Q: What is the target, and where does the binder sit?

A: It is a helix-turn-helix protein from Cytophagales, possibly one domain of a larger chain. The binder, a nanobody, sits against a patch of helices and adjoining loops. All structures and outcomes here are computed predictions, untested by experiment.

Q: The target sequence is MMAKRKTKSTKPILNRIKEVLEEQGKTQTWLAEKLDKDFVTVTRYVNNHRQPSLETLFEIGRVLRVNPKDLINY

The starting nanobody is QVQLQESGGGLVQAGGSLRLSCAASGYTSGVDLYGWYRQAPGKEREFVAAISWDGTTYYADSVKGRFTISRDNAKNTVYLQMNSLKPEDTAVYYCAAADPDADSFSYWGQGTQVTVSS

A model of the two together, with the target as the first chain:
């Protein structure tokens, strides 16, 4: 990561949702609409302030057409 | 606690512009997101725009390119500049705020009516 800070959070980076959205040219707003979830909820996931449940992670995988394992940062 | 007060709504002709303001008071240093939502009669409240503490902006596809969210930190005020207004933009517009621990916007203003006539 470059030295520039992007969030107020110090929580661990466990998911790659932001990266996958960027790779596909999709926005957090688009994802929130596709998941039928509140914008704040989705932005917390995308920024790793909160982790989605496994069920939600699989749903994100379906919406983004990726294997859910590719949304995990390991 | 954060208190939010919207202003700037009104009646405008299609193609016109309005600037909404949202004055924030209270513990505003704890807010990491401000947003605008709107609700038309008989419809669910929908997301319009948001701005994060670092200045990153977010827009619904329906308003992208026409609306601009901005912030004046010295005044603790968030703005929504609405250009090229359409009748479908008619709604009550609400300002909202969230702190980092929230999974939804937790603080809401009372709303300001925007009516776009054809």
């Amino acid at each position: 990561m470059m030295a520039k800070r992007k969030t107020k959070s110090t929580k661990p980076i466990l998911n790659r949702i932001k990266e996958v959205l960027e790779e596909q040219g999709k926005t957090q707003t688009w994802l929130a609409e596709k998941l039928d979830k509140d914008f704040v909820t989705v932005t917390r996931y995308v920024n790793n302030h909160r982790q989605p449940s496994l069920e939600t992670l699989f749903e994100i995988g379906r919406v983004l057409r990726v294997n859910p394992k590719d949304l995990i940062n390991y | 606690q954060v208190q939010l007060q919207e202003s700037g709504g009104g009646l405008v002709q299609a193609g016109g512009s309005l600037r909404l303001s949202c004055a924030a008071s209270g513990y505003t240093s704890g807010v990491d997101l401000y947003g605008w939502y709107r609700q038309a009669p008989g419809k669910e409240r929908e997301f319009v725009a948001a701005i994060s503490w670092d200045g990153t902006t977010y827009y619904a596809d329906s308003v992208k390119g026409r609306f601009t969210i901005s912030r004046d930190n010295a005044k603790n005020t968030v703005y929504l500049q609405m250009n090229s207004l359409k009748p479908e933009d008619t709604a009550v517009y609400y300002c909202a705020a969230a702190d980092p621990d929230a999974d939804s916007f937790s603080y809401w203003g009372q709303g300001t009516q925007v009516t776009v006539s054809s």

Numbering runs sequentially along each chain, without an antibody scheme. What touches what?

A: Binder D32 in CDR1 forms a salt bridge with target R44. CDR3 hydrogen-bonds to target T41, R44 and R50, while framework F47 and CDR2 residues A50 and Y58 rest against target F39.

Q: What happens with the CDR3 replacements A102S and D103Y?

A: The variant is far inferior by the score, and the model cannot place it reliably. Binder A102 has a backbone hydrogen bond to target R44, and binder D103 bonds to target T41 and pairs with R50. Losing that charge pair may matter, but neither replacement is isolated.

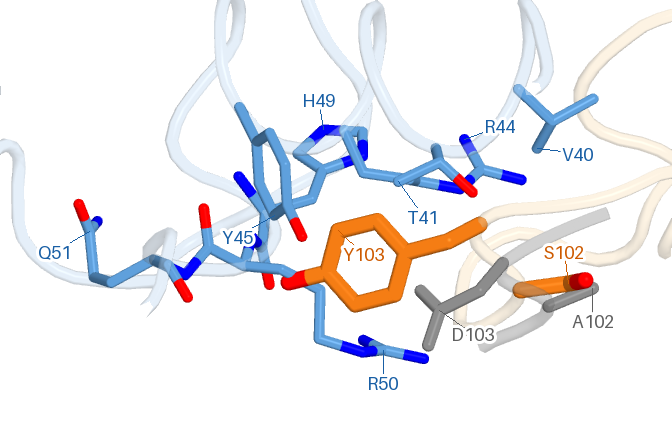
D103Y and A102S overlaid on the earlier pose near target T41, R44 and R50, with old side chains gray, new ones orange and target residues blue. The close-ups each come from a single predicted structure, whose polar contacts are dashed; the text goes by what most predictions agree on, which may be fewer bonds.

Q: And L33A in CDR1 with S104A in CDR3?

A: Binding is much less likely, by the model, and the pose is uncertain. Binder L33 lies against target V40, and binder S104 only grazes target D38 and V40. Alanine may be too short to cover the valine as leucine does.

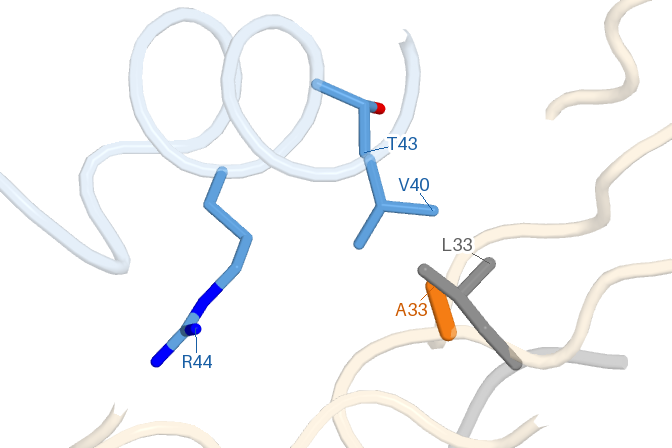
L33A beside target V40, T43 and R44.

Q: How about W53D in CDR2 with F105M in CDR3?

A: This variant is superior by the score and becomes the working design. Binder W53 leans on target T7 and K8, whereas aspartate there makes no lasting contact. Binder M105 covers target V40 as phenylalanine does. The tryptophan contact appears dispensable, and flexible methionine may suit the valine, though the contacts do not explain the gain.

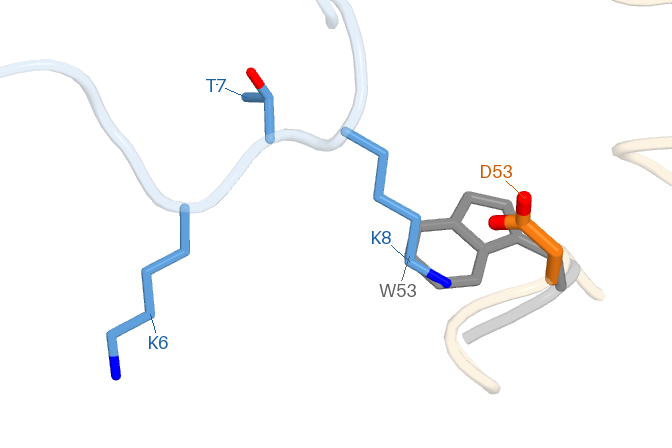
W53D near target K6, T7 and K8.

Q: What of Y59Q in CDR2 and D103M?

A: By the score, the pair is far inferior, with no dependable placement. In the working design, binder Y59 has a backbone hydrogen bond to target T29. Methionine at binder 103 gives up the salt bridge to target R50, perhaps without offering anything in exchange.

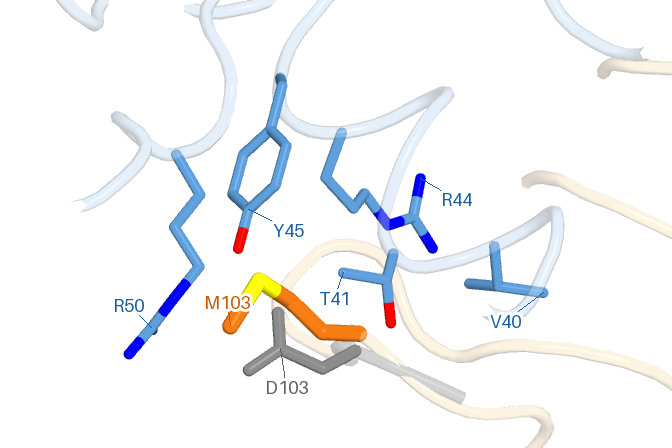
D103M overlaid on the earlier pose near target T41 and R50.

Q: Suppose L33N and D53N go in together?

A: The model makes binding far less likely and settles on no clear pose. Binder D53 has no steady partner to lose, so suspicion falls on binder 33, where a polar amide replaces leucine against the nonpolar target V40.

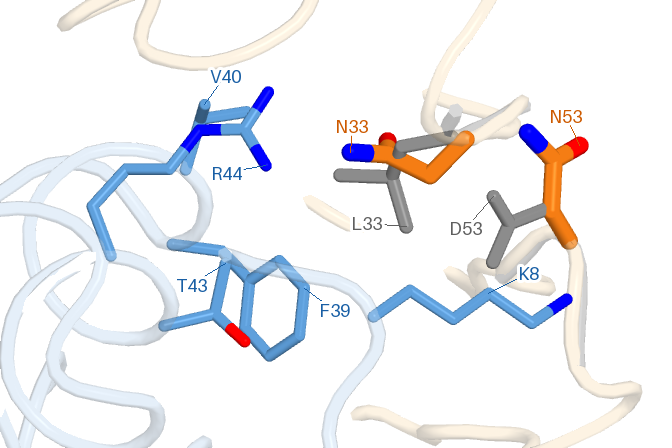
L33N and D53N overlaid on the earlier pose near target K8 and V40.

Q: What do A98P, D103E and S104R do to CDR3?

A: They leave the design far inferior by the score, its position unresolved. Binder A98 lightly touches target V40 and R44, and proline could distort the loop there. Glutamate keeps the charge facing target R50 but lengthens its reach, while arginine adds a positive charge near a basic patch. Any could be responsible.

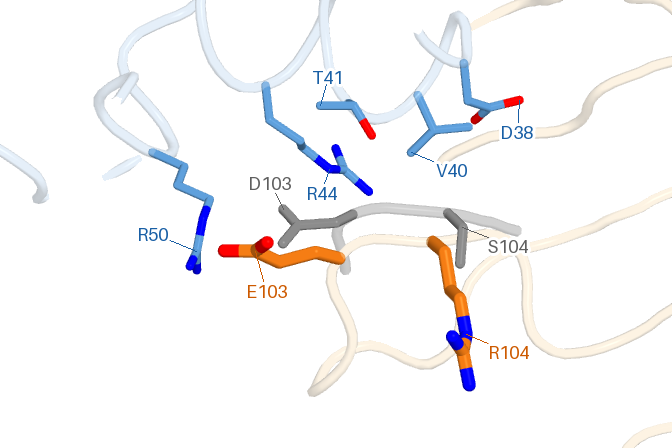
D103E and S104R overlaid on the earlier pose near target D38, T41 and R50.

Q: And L33Q with Y58W?

A: This variant is much less likely to bind, by the model, which cannot dock it with confidence. Glutamine puts a polar group beside target V40. Binder Y58 fits against target Q28 and F39, where tryptophan's larger ring may lack room.

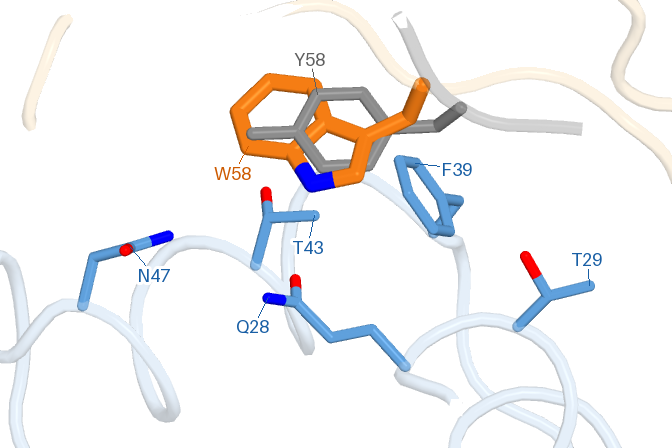
Y58W beside target Q28 and F39.

Q: What about D103Y paired with S104Y?

A: Binding is more likely, by the model, and both tyrosines join the working design. Binder Y103 loses the salt bridge but keeps the hydrogen bonds to target T41 and rests against target Y45 and R50. Binder Y104 makes fuller contact with target D38 than serine does, and binder D101 gains a hydrogen bond to target H49.

Broad ring surfaces plausibly compensate for the charge. D103Y fares badly alongside A102S in the starting design, so its value seems to depend on context.

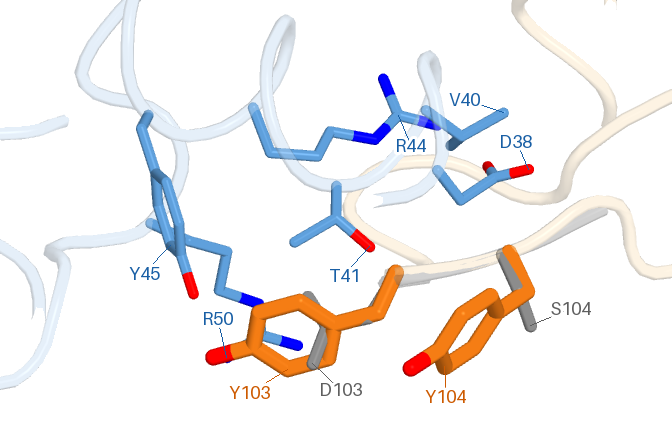
D103Y and S104Y among target D38, T41, Y45 and R50.

Q: How do Y59N and P100L fare?

A: They are about level by the score, so neither is kept. Binder N59 retains the backbone bond to target T29, suggesting that it needs no aromatic ring. In CDR3, binder P100 skims target R44, while leucine reaches target K8, with no net benefit.

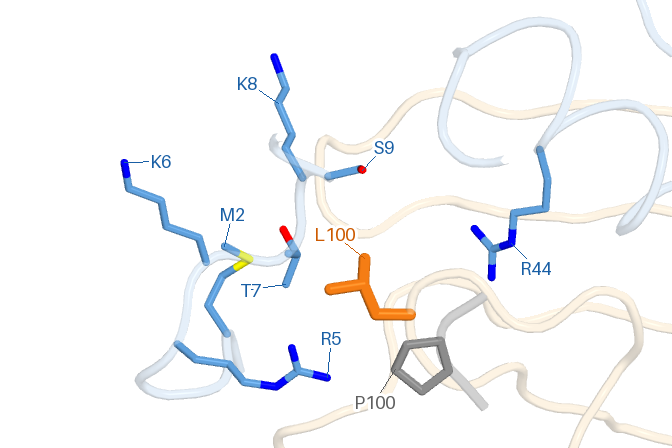
P100L near target K8 and R44.

Q: And D99F with P100A?

A: The result is far inferior by the score. Binder 99 keeps its backbone bond to target R44, and binder 100 still brushes that arginine, but binder D101 loses its bond to target H49. Such small shifts hardly explain the drop. Removing an acid near the arginine, or loosening the loop by removing proline, may contribute.

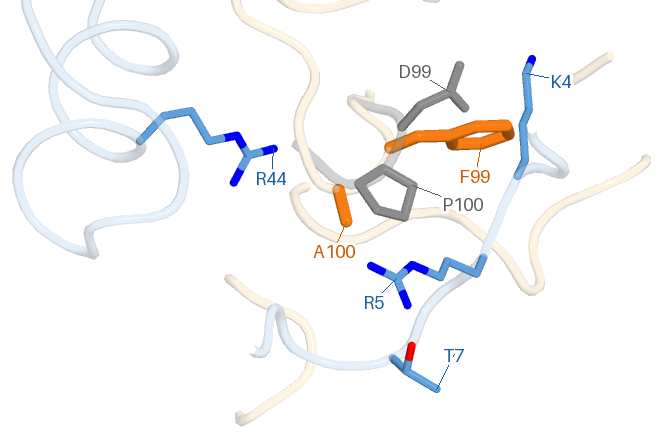
D99F and P100A near target R5 and R44, with the old binder laid onto the new pose.

Q: What follows from S29E in CDR1 and A98Y?

A: Binding becomes far less likely, by the model, and no trustworthy pose emerges. Binder S29 has no regular contact with the target. Binder A98 sits close to target V40 and R44, so a tyrosine there may crowd the interface.

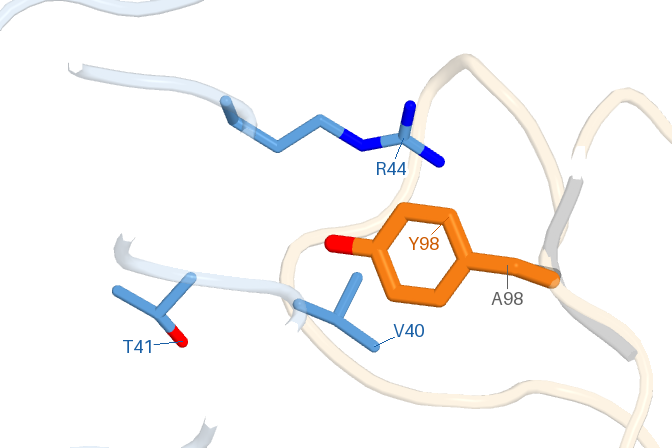
A98Y overlaid on the earlier pose near target V40, T41 and R44.

Q: What about D54E, Y59L and A102S together?

A: The variant is superior by the score, and all three are carried forward. Binder 54, in CDR2, stays clear of the target. Binder L59 and S102 preserve the backbone bonds to target T29 and R44, respectively, while binder D101 loses its bond to target H49. The contacts leave the gain unexplained, but A102S is evidently tolerated in this setting.

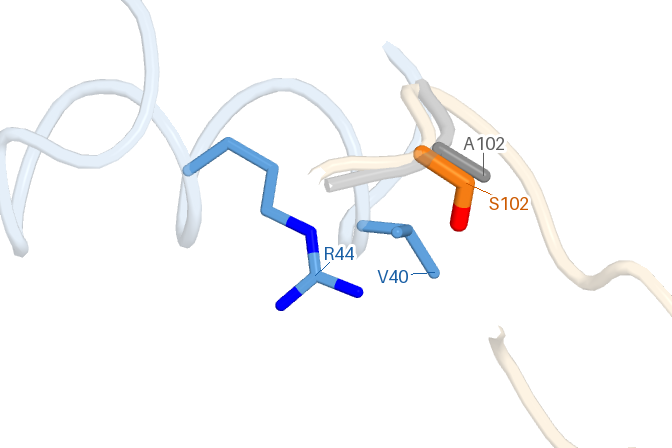
A102S beside target V40 and R44.

Q: And D53G with D99E?

A: By the model, this pair is much less likely to bind, and its placement is unreliable. Binder D53 has no steady contact, though glycine could make CDR2 floppier. Binder D99 has a backbone bond to target R44, and glutamate conserves the charge, so charge alone does not secure the fit.

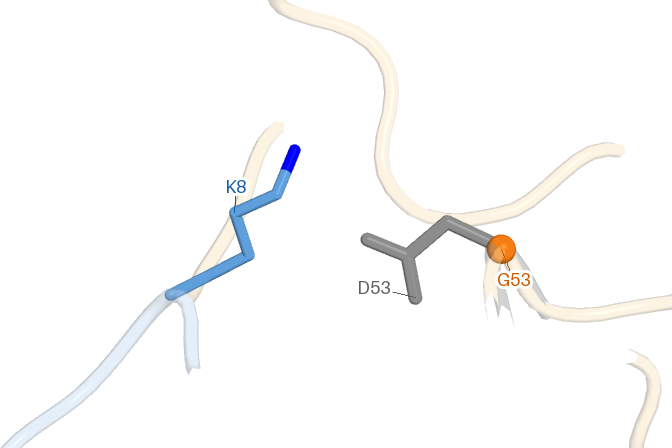
D53G overlaid on the earlier pose near target K8.

Q: How does L33I do with D53L?

A: It is inferior by the score. Binder L33 now lightly touches target F39, V40 and T43, whereas isoleucine grazes T43 and R44. Binder 53 remains out of contact, and binder L59 loses its bond to target T29. Isoleucine's earlier branching may shift how the nanobody sits, though D53L could share the blame.

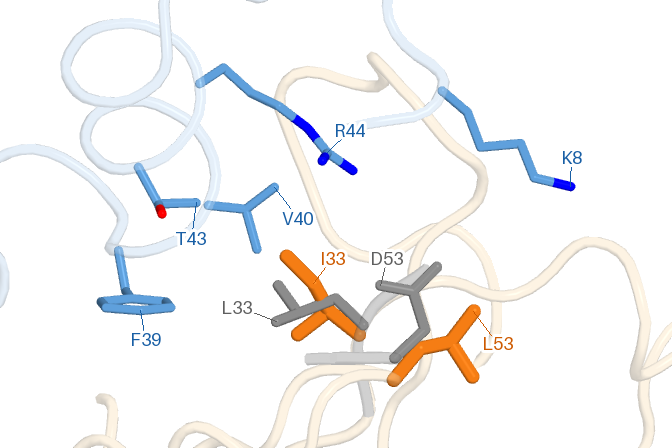
L33I and D53L with target K8, F39, V40, T43 and R44.

Q: What happens with A98L and S102W?

A: The model rates binding far less likely and leaves the pose in doubt. Both replacements enlarge small binder residues next to target R44, one touching it lightly and the other sharing a backbone bond with it. Crowding is a reasonable inference.

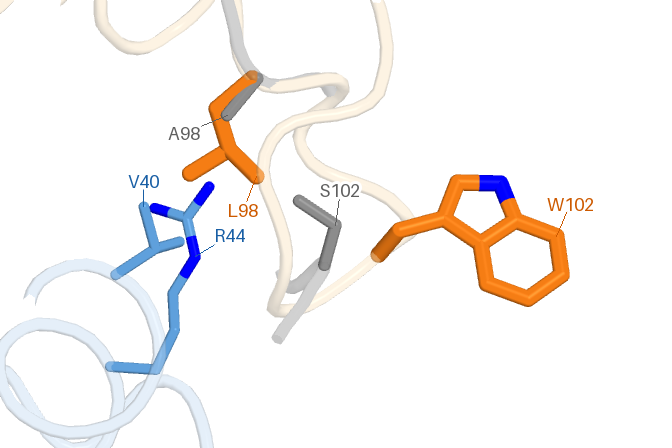
A98L and S102W overlaid on the earlier pose near target V40 and R44.

Q: And L59I, Y103W and Y104W?

A: The score puts this variant as far inferior. Binder I59 keeps the bond to target T29, W103 keeps the tyrosine's contacts, and P100 even gains a backbone bond to target R44. Binder W104, however, only skims target D38, V40 and T41, where tyrosine sits firmly against D38. That looser fit may matter, though it explains little of so large a loss.

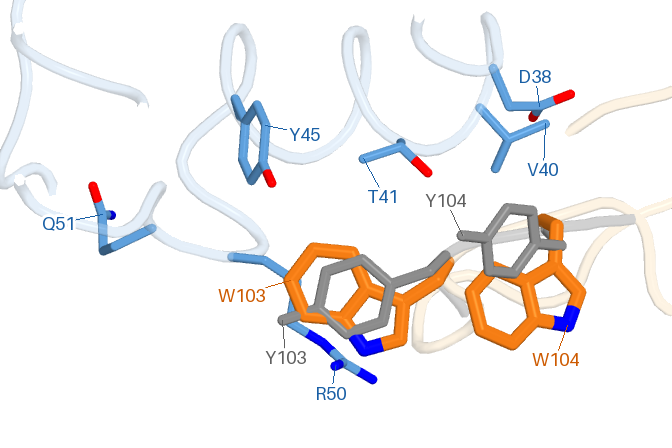
Y103W and Y104W among target D38, T41, Y45 and R50.

Q: What of D32N, D101R and S102V?

A: Binding is far less likely, by the model, with no settled pose. In the working design, binder D32 and D101 form salt bridges with target R44 and K11, respectively. Neutralizing one acid and reversing the other's charge probably suits this basic surface poorly. Valine also adds branching at binder 102, beside target R44.

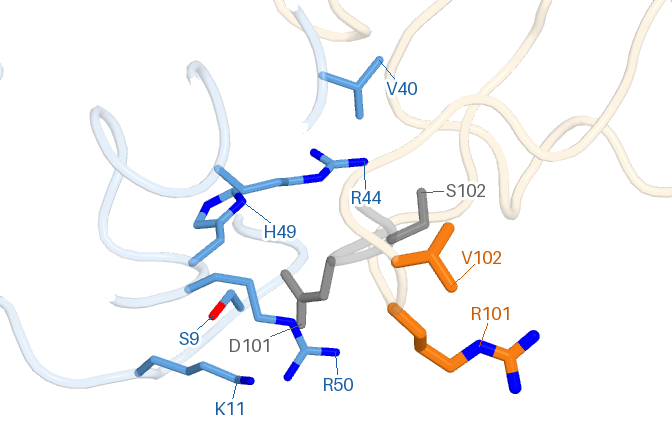
D101R and S102V overlaid on the earlier pose near target K11, R44 and R50.

Q: And D32E, P100A and D101K?

A: This combination is far inferior by the score. Binder E32 keeps the salt bridge to target R44 and adds a hydrogen bond to target H49, while binder A100 gains a backbone bond to target R44. Binder K101 retains the backbone bond to target R50 but loses the salt bridge to target K11. Like charges meeting there may outweigh the added bonds.

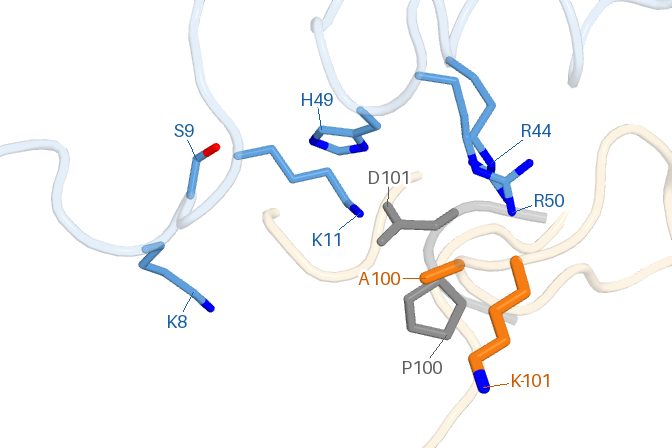
D101K and P100A near target K11, R44 and R50.

Q: How about S29G with S102R?

A: The variant is less likely to bind, by the model. Binder 29 stays away from the target, binder R102 keeps the backbone bond to target R44, and binder L33 settles more closely against target F39. The contacts show no obvious loss, but arginine beside arginine may bring repulsion.

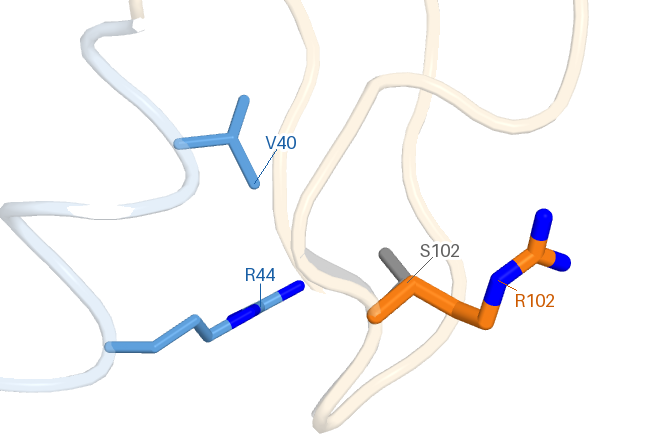
S102R beside target V40 and R44.

Q: Which design is best overall?

A: The one carrying W53D, D54E, Y59L, A102S, D103Y, S104Y and F105M. It is far superior to the start by the score, and its interface is predicted with confidence.

Its sequence is QVQLQESGGGLVQAGGSLRLSCAASGYTSGVDLYGWYRQAPGKEREFVAAISDEGTTYLADSVKGRFTISRDNAKNTVYLQMNSLKPEDTAVYYCAAADPDSYYMSYWGQGTQVTVSS

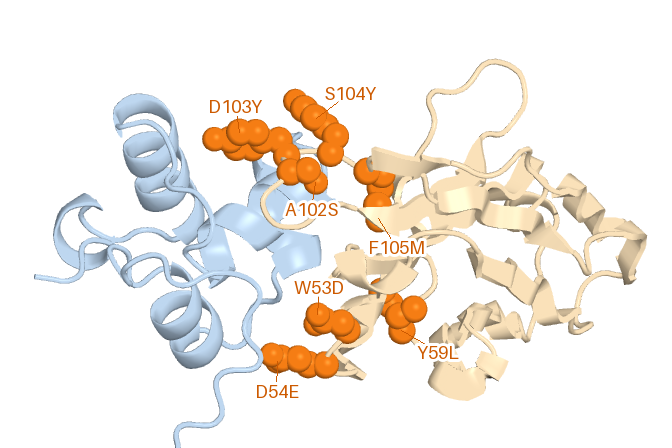
The whole final complex, with the target pale blue, the binder pale orange and side chains that differ from the start as orange spheres.

Q: What does this target want from a binder?

A: The predictions favor acids at binder 32 and 101, facing target R44 and K11, and a CDR3 whose backbone bonds to target T41, R44 and R50. They favor tyrosines at binder 103 and 104, against target Y45, R50 and D38, with methionine at binder 105 over target V40. Binder F47, A50 and Y58 supply nonpolar surface around target F39, and binder Y37 hydrogen-bonds to target D38. Binder 59 holds its backbone bond to target T29 with several different side chains.

Because the replacements come in groups, the cautions are inferences. The predictions favor keeping leucine at binder 33, aspartate at 99, and small residues at 98 and 102. They argue against tryptophans at binder 58, 103 and 104, and against positive charge at binder 101 and 102, close to the target's lysine and arginines.